# Tuning a minibinder against a bacterial bis(5'-nucleosyl)-tetraphosphatase

Target, the asymmetrical bis(5'-nucleosyl)-tetraphosphatase: MKIFNLSFEKSVGAVVFRESENGEREFLLLHYPSGHWDFPKGHVEKGETEEETLRREVEEETGIRELQIMAGFKDSMRYSYEAKGEEKEKRIANRAGLHVFKRVVYYVAETKELDIQVSFEHIGFEWLNFEKAINRVTFADGKRIMRKAGEFLDKTP

Starting binder, 65 residues: SREELEEELKKAKEWYEYFRKPFEEGDESKEEVVKKLKEHGNPDPLFSKKLLKAYVEALEEELKQ

Co-folded model of the target and the binder:
Amino acid sequence: MKIFNLSFEKSVGAVVFRESENGEREFLLLHYPSGHWDFPKGHVEKGETEEETLRREVEEETGIRELQIMAGFKDSMRYSYEAKGEEKEKRIANRAGLHVFKRVVYYVAETKELDIQVSFEHIGFEWLNFEKAINRVTFADGKRIMRKAGEFLDKTP
Amino acid sequence: SREELEEELKKAKEWYEYFRKPFEEGDESKEEVVKKLKEHGNPDPLFSKKLLKAYVEALEEELKQ
């Protein structure tokens, strides 16, 4: 068993949106210290449901407490990798597995909270209309998720 | 303990089922998975499935002891 050296890591994230006074949807993107733009997301802790994880992570990163998770949308991605470099050394020190299996589950959620900011040390964020958000998010998987979220929301009155 | 092995086996089987499923609508595309593997310097996805399957089989064998 120890020769396999595996780690199983599940995260939950959400496309968080609000409606502006003009009725236009605005989508939340976080600016991470690495320079990337992505959705709020974080690891599922032992004993947490996906909803509990999502609410905790969004509050921790943005201060947003009011979320209406939209029924009927759930998207996921999965991938694996072998940790290298500094990540490898950190995992060895913590006795964590070097063959990492990841799954990230995404929801769509609405908030009516207007102005919440996280500390400067953590991240920046911006509310962007759909076209700006899909162009701003850094990775292709984020753009795919934005497209699907937009399609879902257009079908949901 | 035997309880720990049984719990680990259940978890490993669940993750194996996730990774062996074909991509569905809403799942990350195969091209995006390959891109992430290249960014992390990792083996191809088929190797990952084989590793998980071997892990499940090793846990099953240990429980026979």
């Amino acid at each position: 068993m120890k020769i396999f050296n595996l780690s199983f890591e599940k995260s939950v994230g959400a496309v968080v949106f609000r409606e502006s006074e003009n009725g236009e949807r605005e989508f939340l993107l976080l600016h991470y210290p690495s320079g990337h733009w992505d959705f709020p997301k974080g690891h599922v802790e032992k004993g947490e449901t996906e909803e509990e994880t999502l609410r905790r992570e969004v509050e921790e990163e943005t201060g947003i407490r009011e979320l209406q998770i939209m029924a009927g949308f759930k998207d996921s991605m999965r991938y694996s990798y072998e940790a290298k470099g500094e990540e490898k050394e950190k995992r060895i020190a913590n006795r964590a597995g070097l063959h990492v299996f990841k799954r990230v589950v995404y929801y769509v959620a609405e908030t009516k909270e207007l102005d919440i900011q996280v500390s400067f040390e953590h991240i920046g964020f911006e509310w962007l209309n759909f076209e700006k958000a899909i162009n701003r998010v850094t990775f292709a998987d984020g753009k795919r998720i934005m497209r699907k979220a937009g399609e879902f929301l257009d079908k949901t009155p | 303990s035997r309880e720990e092995l049984e719990e680990e086996l259940k978890k490993a089987k669940e993750w194996y089922e996730y990774f062996r499923k074909p991509f569905e609508e809403g799942d990350e595309s195969k091209e995006e998975v390959v891109k992430k593997l290249k960014e992390h310097g990792n083996p191809d996805p088929l190797f990952s499935k084989k590793l998980l399957k071997a892990y499940v089989e090793a846990l099953e064998e240990e429980l026979k002891q």

The target site lay mostly on β-strands. It combined a hydrophobic surface (Phe4, Leu6, Phe8, Phe101), a strand running through Arg78, Tyr79, Ser80, Tyr81 and Glu82, and a loop-to-helix junction at Phe139, Ala140 and Asp141.

All structures and outcomes here were computed predictions, not measurements. Each trial changed the best binder so far, called the parent.

## Trial 1

According to the prediction, changing Trp15 to Met, Phe19 to Asn, Asp27 to Glu and Glu62 to Gln made the binder worse at holding the target. Neither the start nor the variant could be placed reliably, so no contacts explained this.

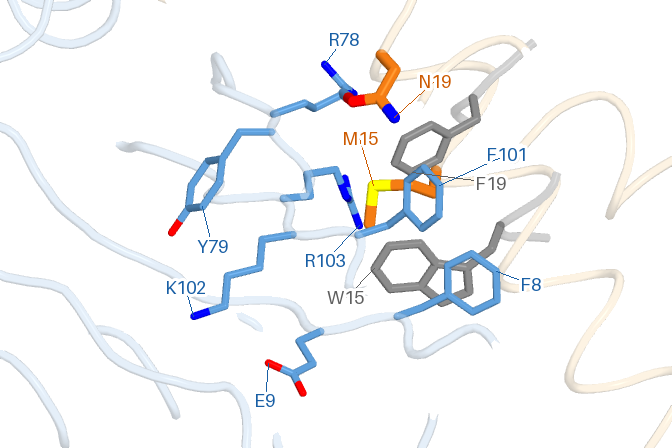
Trp15 to Met and Phe19 to Asn (old side chains gray, new orange) near target Phe8, Tyr79 and Phe101 (blue). Here and below, any dashes link polar atoms that lie close in one sampled model; a bond that most other predictions lack is treated as absent in the text.

## Trial 2

Glu25 to Arg, Leu37 to Lys, Leu51 to Val and Tyr55 to Pro were computed against the parent and came out negative for binding. Again there was no dependable pose, though proline may have disrupted helix 3. The start remained the parent.

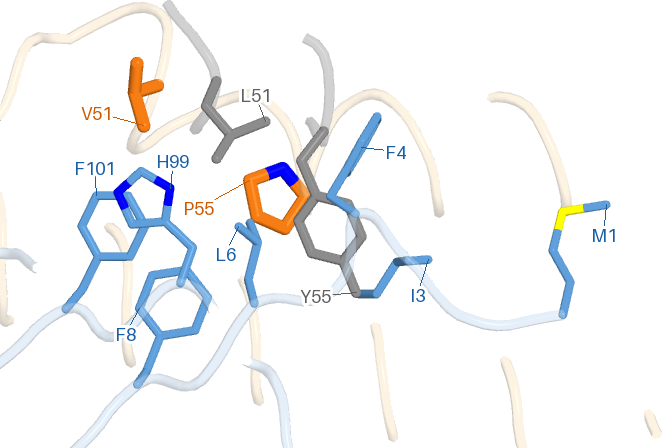
Tyr55 to Pro and Leu51 to Val near target Phe4, Leu6 and Phe101.

## Trial 3

With His40 changed to Arg, predicted binding was far better. The binder now took a defined position, with Arg40 in helix 2 lying against target Tyr79 and Phe139. Arginine's reach and flat, cationic tip suit aromatic rings, which plausibly anchored it. This became the parent.

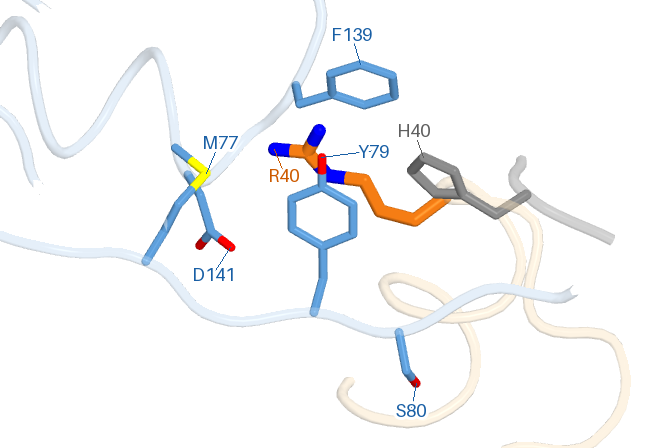
His40 to Arg near target Tyr79, Phe139 and Asp141, with the old binder laid onto the new pose.

## Trial 4

When Lys11 was changed to His, the hold on the target was expected to strengthen. Both side chains touched target Phe8 from helix 1, but a compact ring may have fitted better. Binder Glu8 and Ala12 also reached that phenylalanine, and Glu14 formed a salt bridge with target Arg78, while some packing on target Tyr79 and Ser80 was lost. His11 was carried forward.

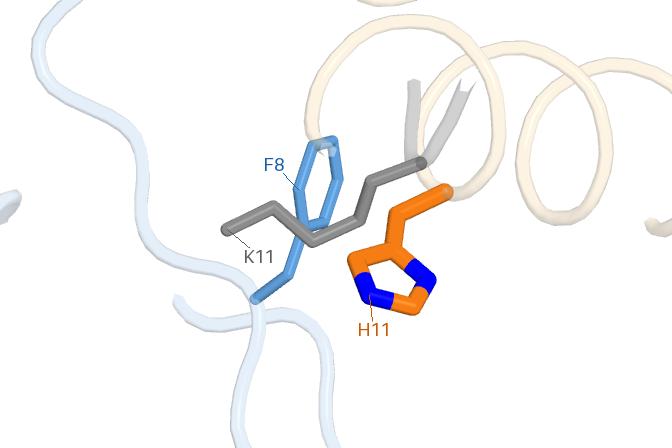
Lys11 to His beside target Phe8.

## Trial 5

As for Pro43 to Ser, the binder was predicted to bind about as well as before. This loop position kept its contact with target Tyr81 and added a main-chain hydrogen bond with target Ser80, to no evident benefit. The parent kept proline.

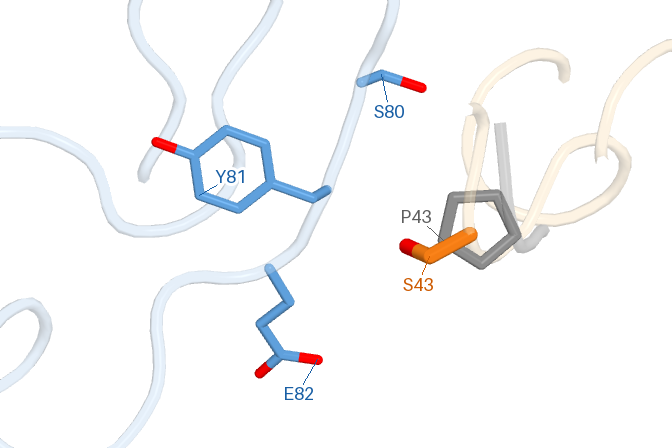
Pro43 to Ser beside target Ser80, Tyr81 and Glu82.

## Trial 6

His11 to Trp was strongly unfavorable for modelled binding. Histidine had rested on target Phe8, whereas the variant had no reliable placement at all. The larger indole probably did not fit, and it was dropped.

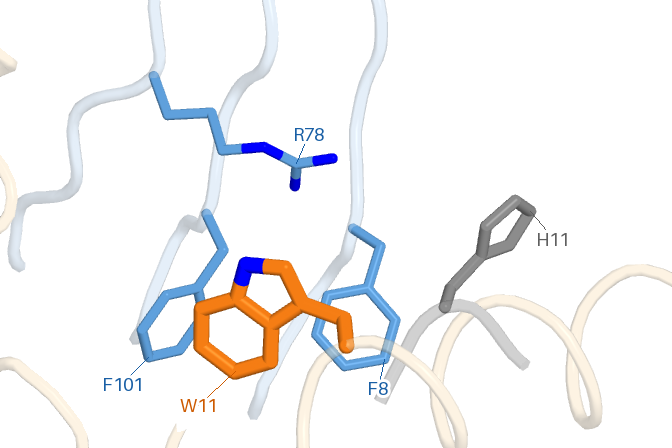
His11 to Trp near target Phe8, Arg78 and Phe101, laid onto the parent's pose.

## Trial 7

According to the prediction, Glu28 to Asp, Pro43 to Ser, Lys49 to Tyr and Leu52 to Asn together made the binder better at holding the target. Ser43 traded packing on target Tyr81 for hydrogen bonds to Glu82. In helix 3, Asn52 kept leucine's contact with target Phe101 but not with Phe8. Positions 28 and 49 made no lasting contact before or after.

In helix 2, Lys36 replaced Arg40 as the salt-bridge partner of target Asp141, while Leu37 met target Tyr79 and Glu39 met target Phe139. No single change could take the credit, and Ser43 alone had been neutral. All four entered the parent.

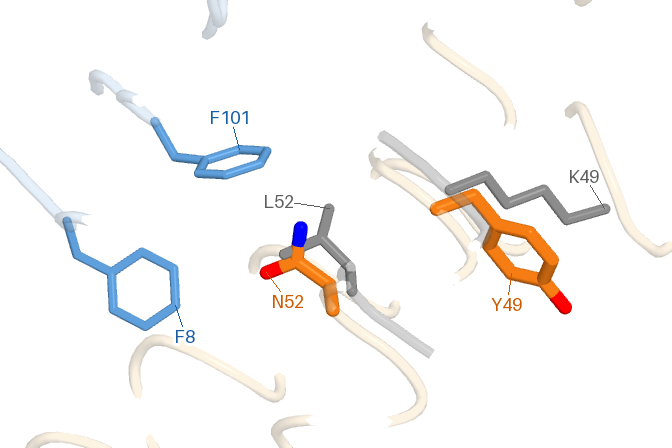
Leu52 to Asn and Lys49 to Tyr, with target Phe8 and Phe101.

## Trial 8

Ser43 to Lys, computed against the parent, was flat for binding and was not kept. Lysine only grazed target Glu82, losing serine's hydrogen bonds, while binder Leu59 and Glu62 reached target Met1. Either those bonds mattered little or the new packing compensated.

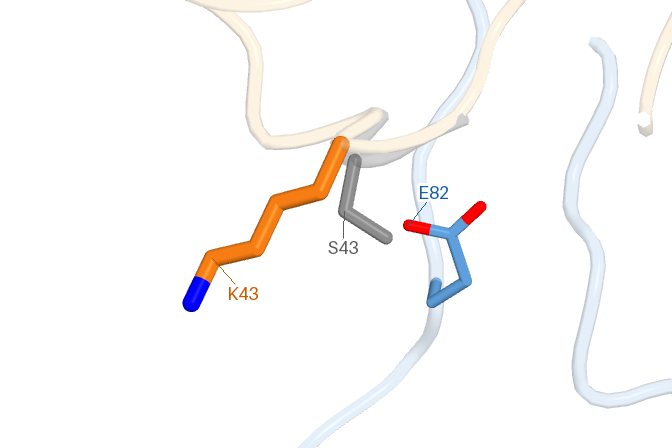
Ser43 to Lys beside target Glu82.

## Trial 9

Under Leu37 to Trp, Glu39 to Gln, Asn52 to Gln and Ala58 to Pro, predicted binding was far worse. Position 37 left target Tyr79, position 39 nearly let go of target Phe139 and Ala140, and position 58 left target Phe4, although Gln52 added contact with target Phe8. Bulk in helix 2 or proline in helix 3 could have been responsible.

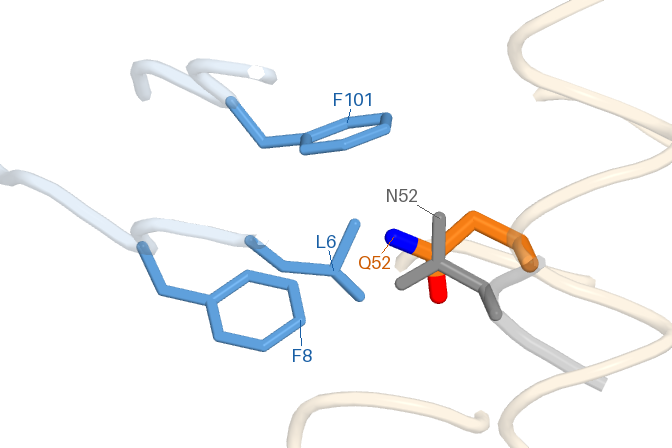
Asn52 to Gln near target Leu6, Phe8 and Phe101.

## Trial 10

When Ala54 was changed to Tyr, binding was expected to stay about the same. From helix 3, tyrosine lay against target Phe4, which alanine had only brushed, and the helix end reached target Met1. This extra packing apparently added little, so alanine stayed.

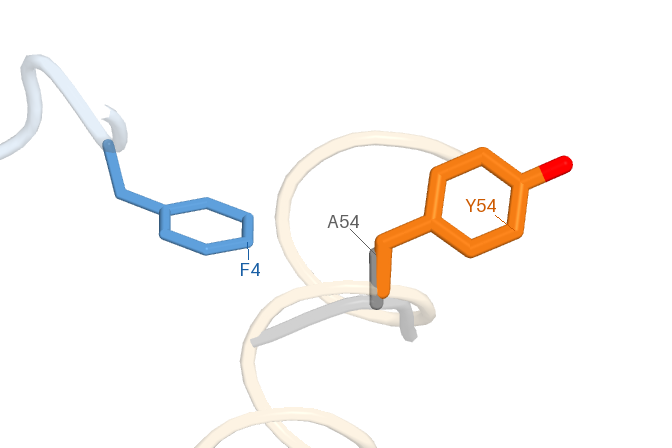
Ala54 to Tyr beside target Phe4.

## Trial 11

As for Tyr18 to Gln, Gly41 to Tyr, Asn42 to Leu and Leu59 to Tyr, the binder ended up with far worse predicted binding and no settled pose. In the parent, Tyr18 touched target Arg78, Gly41 paired backbones with target Glu82, and Asn42 hydrogen-bonded to target Ser80. Leu59 had no regular partner. Losing the loop's flexible glycine and polar asparagine was one plausible cause.

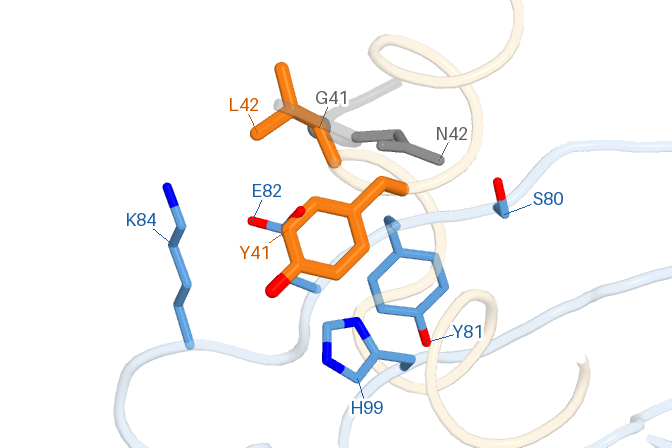
Gly41 to Tyr and Asn42 to Leu near target Ser80, Tyr81 and Glu82, laid onto the parent's pose.

## Trial 12

Ala12 to Val, Leu37 to Met, Arg40 to Lys and Tyr55 to Leu were together strongly unfavorable for computed binding. Val12 still touched target Phe8, but Met37 lost target Tyr79, and Lys40 sat against target Asp141 instead of Tyr79 and Phe139. Leu55 kept target Phe4 and Leu6 but not Met1 or Phe8. Poorer coverage of the target's aromatic rings probably contributed.

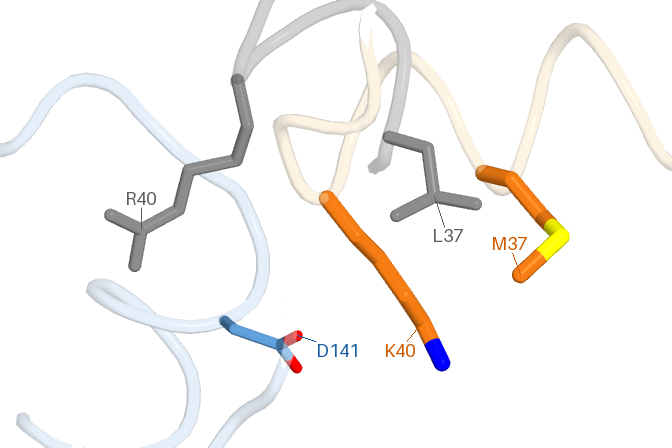
Arg40 to Lys and Leu37 to Met with target Asp141, the old binder laid onto the new pose.

## Trial 13

According to the prediction, Glu39 to Trp made the binder worse at holding the target. Tryptophan packed and paired backbones with target Ala140 but gave up glutamate's contact with Phe139. The binder's loop gained hydrogen bonds to target Ser80, while helix 2 lost its packing on target Tyr79 and its salt bridge to Asp141, apparently a poor trade.

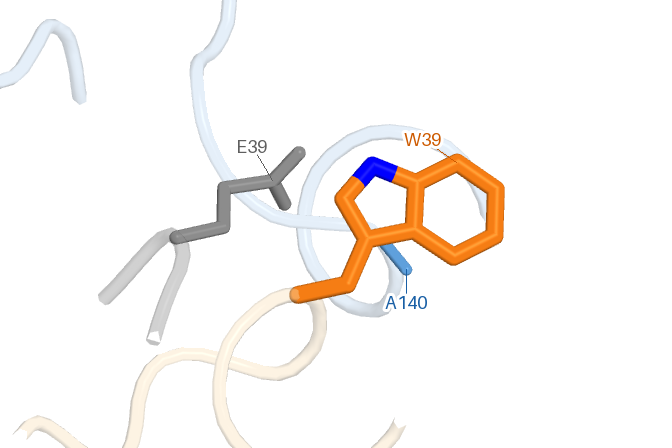
Glu39 to Trp beside target Ala140, with the old binder laid onto the new pose.

## Trial 14

His11 to Glu, computed against the parent, was negative for binding. Glutamate still touched target Phe8, but a carboxylate is a poor partner for an aromatic face. Binder Trp15 and Leu37 also lost target Tyr79, and Lys36 lost its salt bridge, suggesting a shift across the interface.

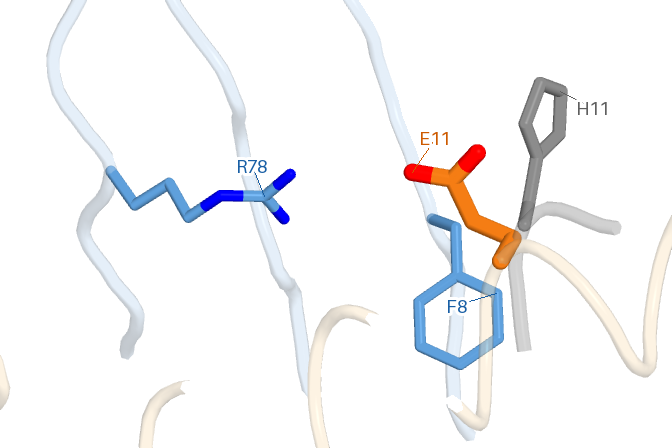
His11 to Glu near target Phe8 and Arg78.

## Trial 15

Under Glu14 to Lys, Glu39 to Arg, Asp44 to Glu and Ala58 to Phe, modelled binding was far worse, with no trustworthy pose. Glu14 had paired with target Arg78, so lysine there may have been repelled. Disturbing Glu39 at target Phe139 and Ala140, or Ala58 at target Phe4, could also have hurt. Asp44 had scarcely reached target Glu82.

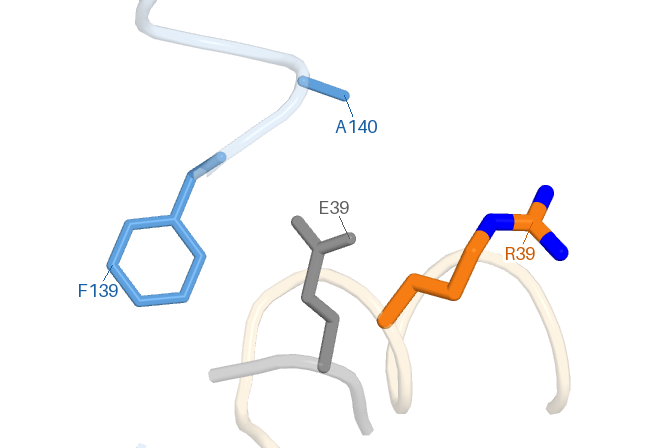
Glu39 to Arg near target Phe139 and Ala140, laid onto the parent's pose.

## Trial 16

When His11 was changed to Asn, the hold on the target was expected to weaken. Contact with target Phe8 survived, but Trp15, Lys36 and Leu37 lost the same contacts as with glutamate. Since asparagine is neutral, charge alone could not explain the preference, and a small ring seemed to fit best.

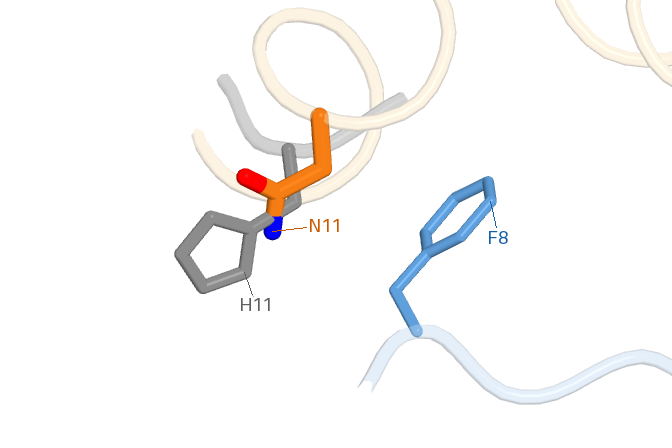
His11 to Asn beside target Phe8.

## Trial 17

As for Asn42 to Gln, the binder was predicted to bind worse. The longer amide kept its hydrogen bond to target Ser80, added others to the target backbone at Arg78 and Ser80, and touched Tyr79. However, binder Lys36, Leu37 and Glu39 lost target Asp141, Tyr79 and Phe139, respectively. The loop seemed to gain at the expense of helix 2.

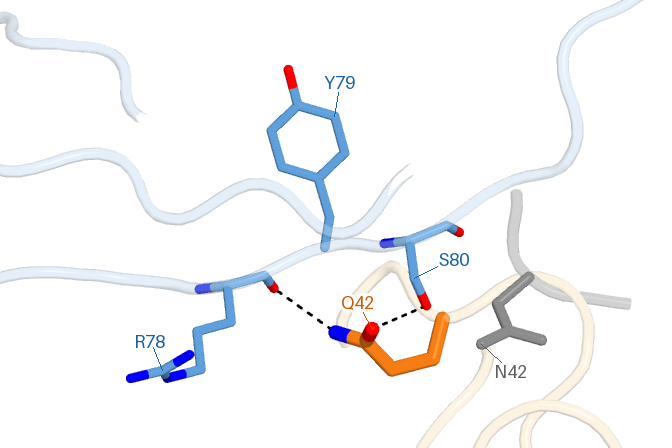
Asn42 to Gln near target Arg78, Tyr79 and Ser80, with the old binder laid onto the new pose.

## Trial 18

Ala54 to Leu was neutral for predicted binding and was not kept. Like alanine, leucine only skimmed target Phe4. New contacts elsewhere, with target Met1 and the Arg78 backbone, brought no clear advantage.

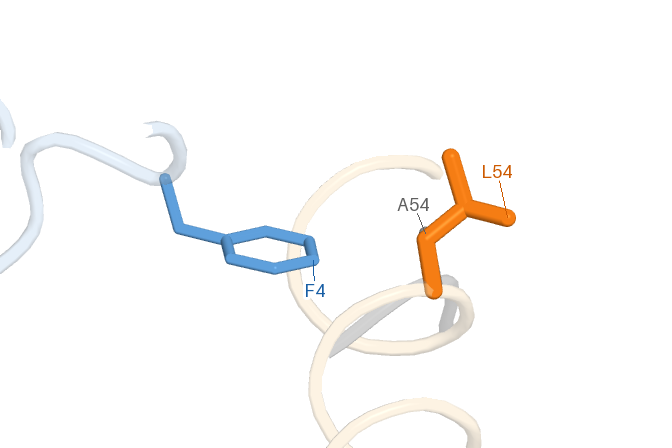
Ala54 to Leu beside target Phe4.

## Trial 19

According to the prediction, Tyr18 to Arg, Phe19 to Ala, Ser43 to Thr and Ala54 to Asn made the binder far worse at holding the target, and its placement became uncertain. Tyr18 had lain against target Arg78, where another arginine risked repulsion, and Phe19 had covered target Phe101. These were the likelier causes, since positions 43 and 54 had tolerated other changes, but neither was tested alone.

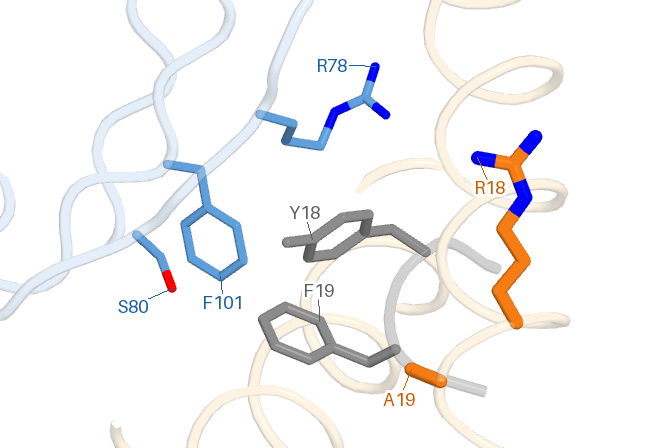
Phe19 to Ala and Tyr18 to Arg near target Arg78, Ser80 and Phe101, laid onto the parent's pose.

## What this target wants

The best design came from trial 7 and was predicted to bind far better than the start. It carried Lys11 to His, Glu28 to Asp, His40 to Arg, Pro43 to Ser, Lys49 to Tyr and Leu52 to Asn.

Final binder: SREELEEELKHAKEWYEYFRKPFEEGDDSKEEVVKKLKERGNSDPLFSYKLNKAYVEALEEELKQ

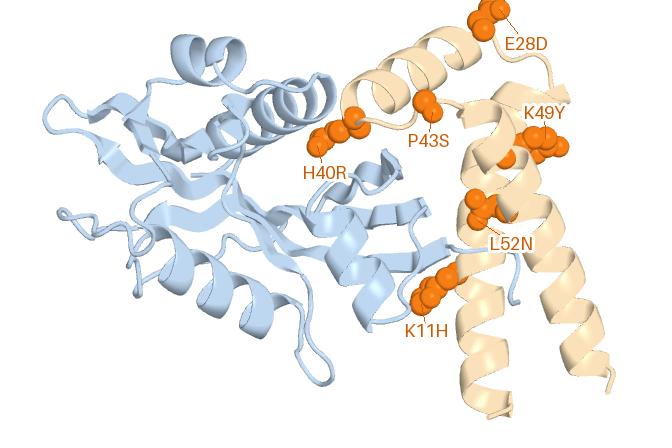
The final complex, with the target pale blue, the binder pale orange and side chains that differ from the start as orange spheres.

The predictions most clearly favored arginine at binder position 40, against target Tyr79 and Phe139, and histidine at 11, against target Phe8. Aromatic and aliphatic side chains (Trp15, Phe19, Leu51, Tyr55) covered the target's hydrophobic surface, though none was tested singly. Charges were matched, with binder Glu14 facing target Arg78 and binder Lys36 facing target Asp141. Leu37 and Glu39 helped seat helix 2, and small loop residues, Gly41 and Asn42, hydrogen-bonded to the target strand.

The predictions disfavored tryptophan at 11 or 39, lysine, glutamate or asparagine at 11, and a longer amide at 42. Positions 43 and 54 were tolerant. Overall, they favored keeping helix 2 against target Tyr79, Phe139 and Asp141 over adding hydrogen bonds at target Ser80 or packing at target Met1.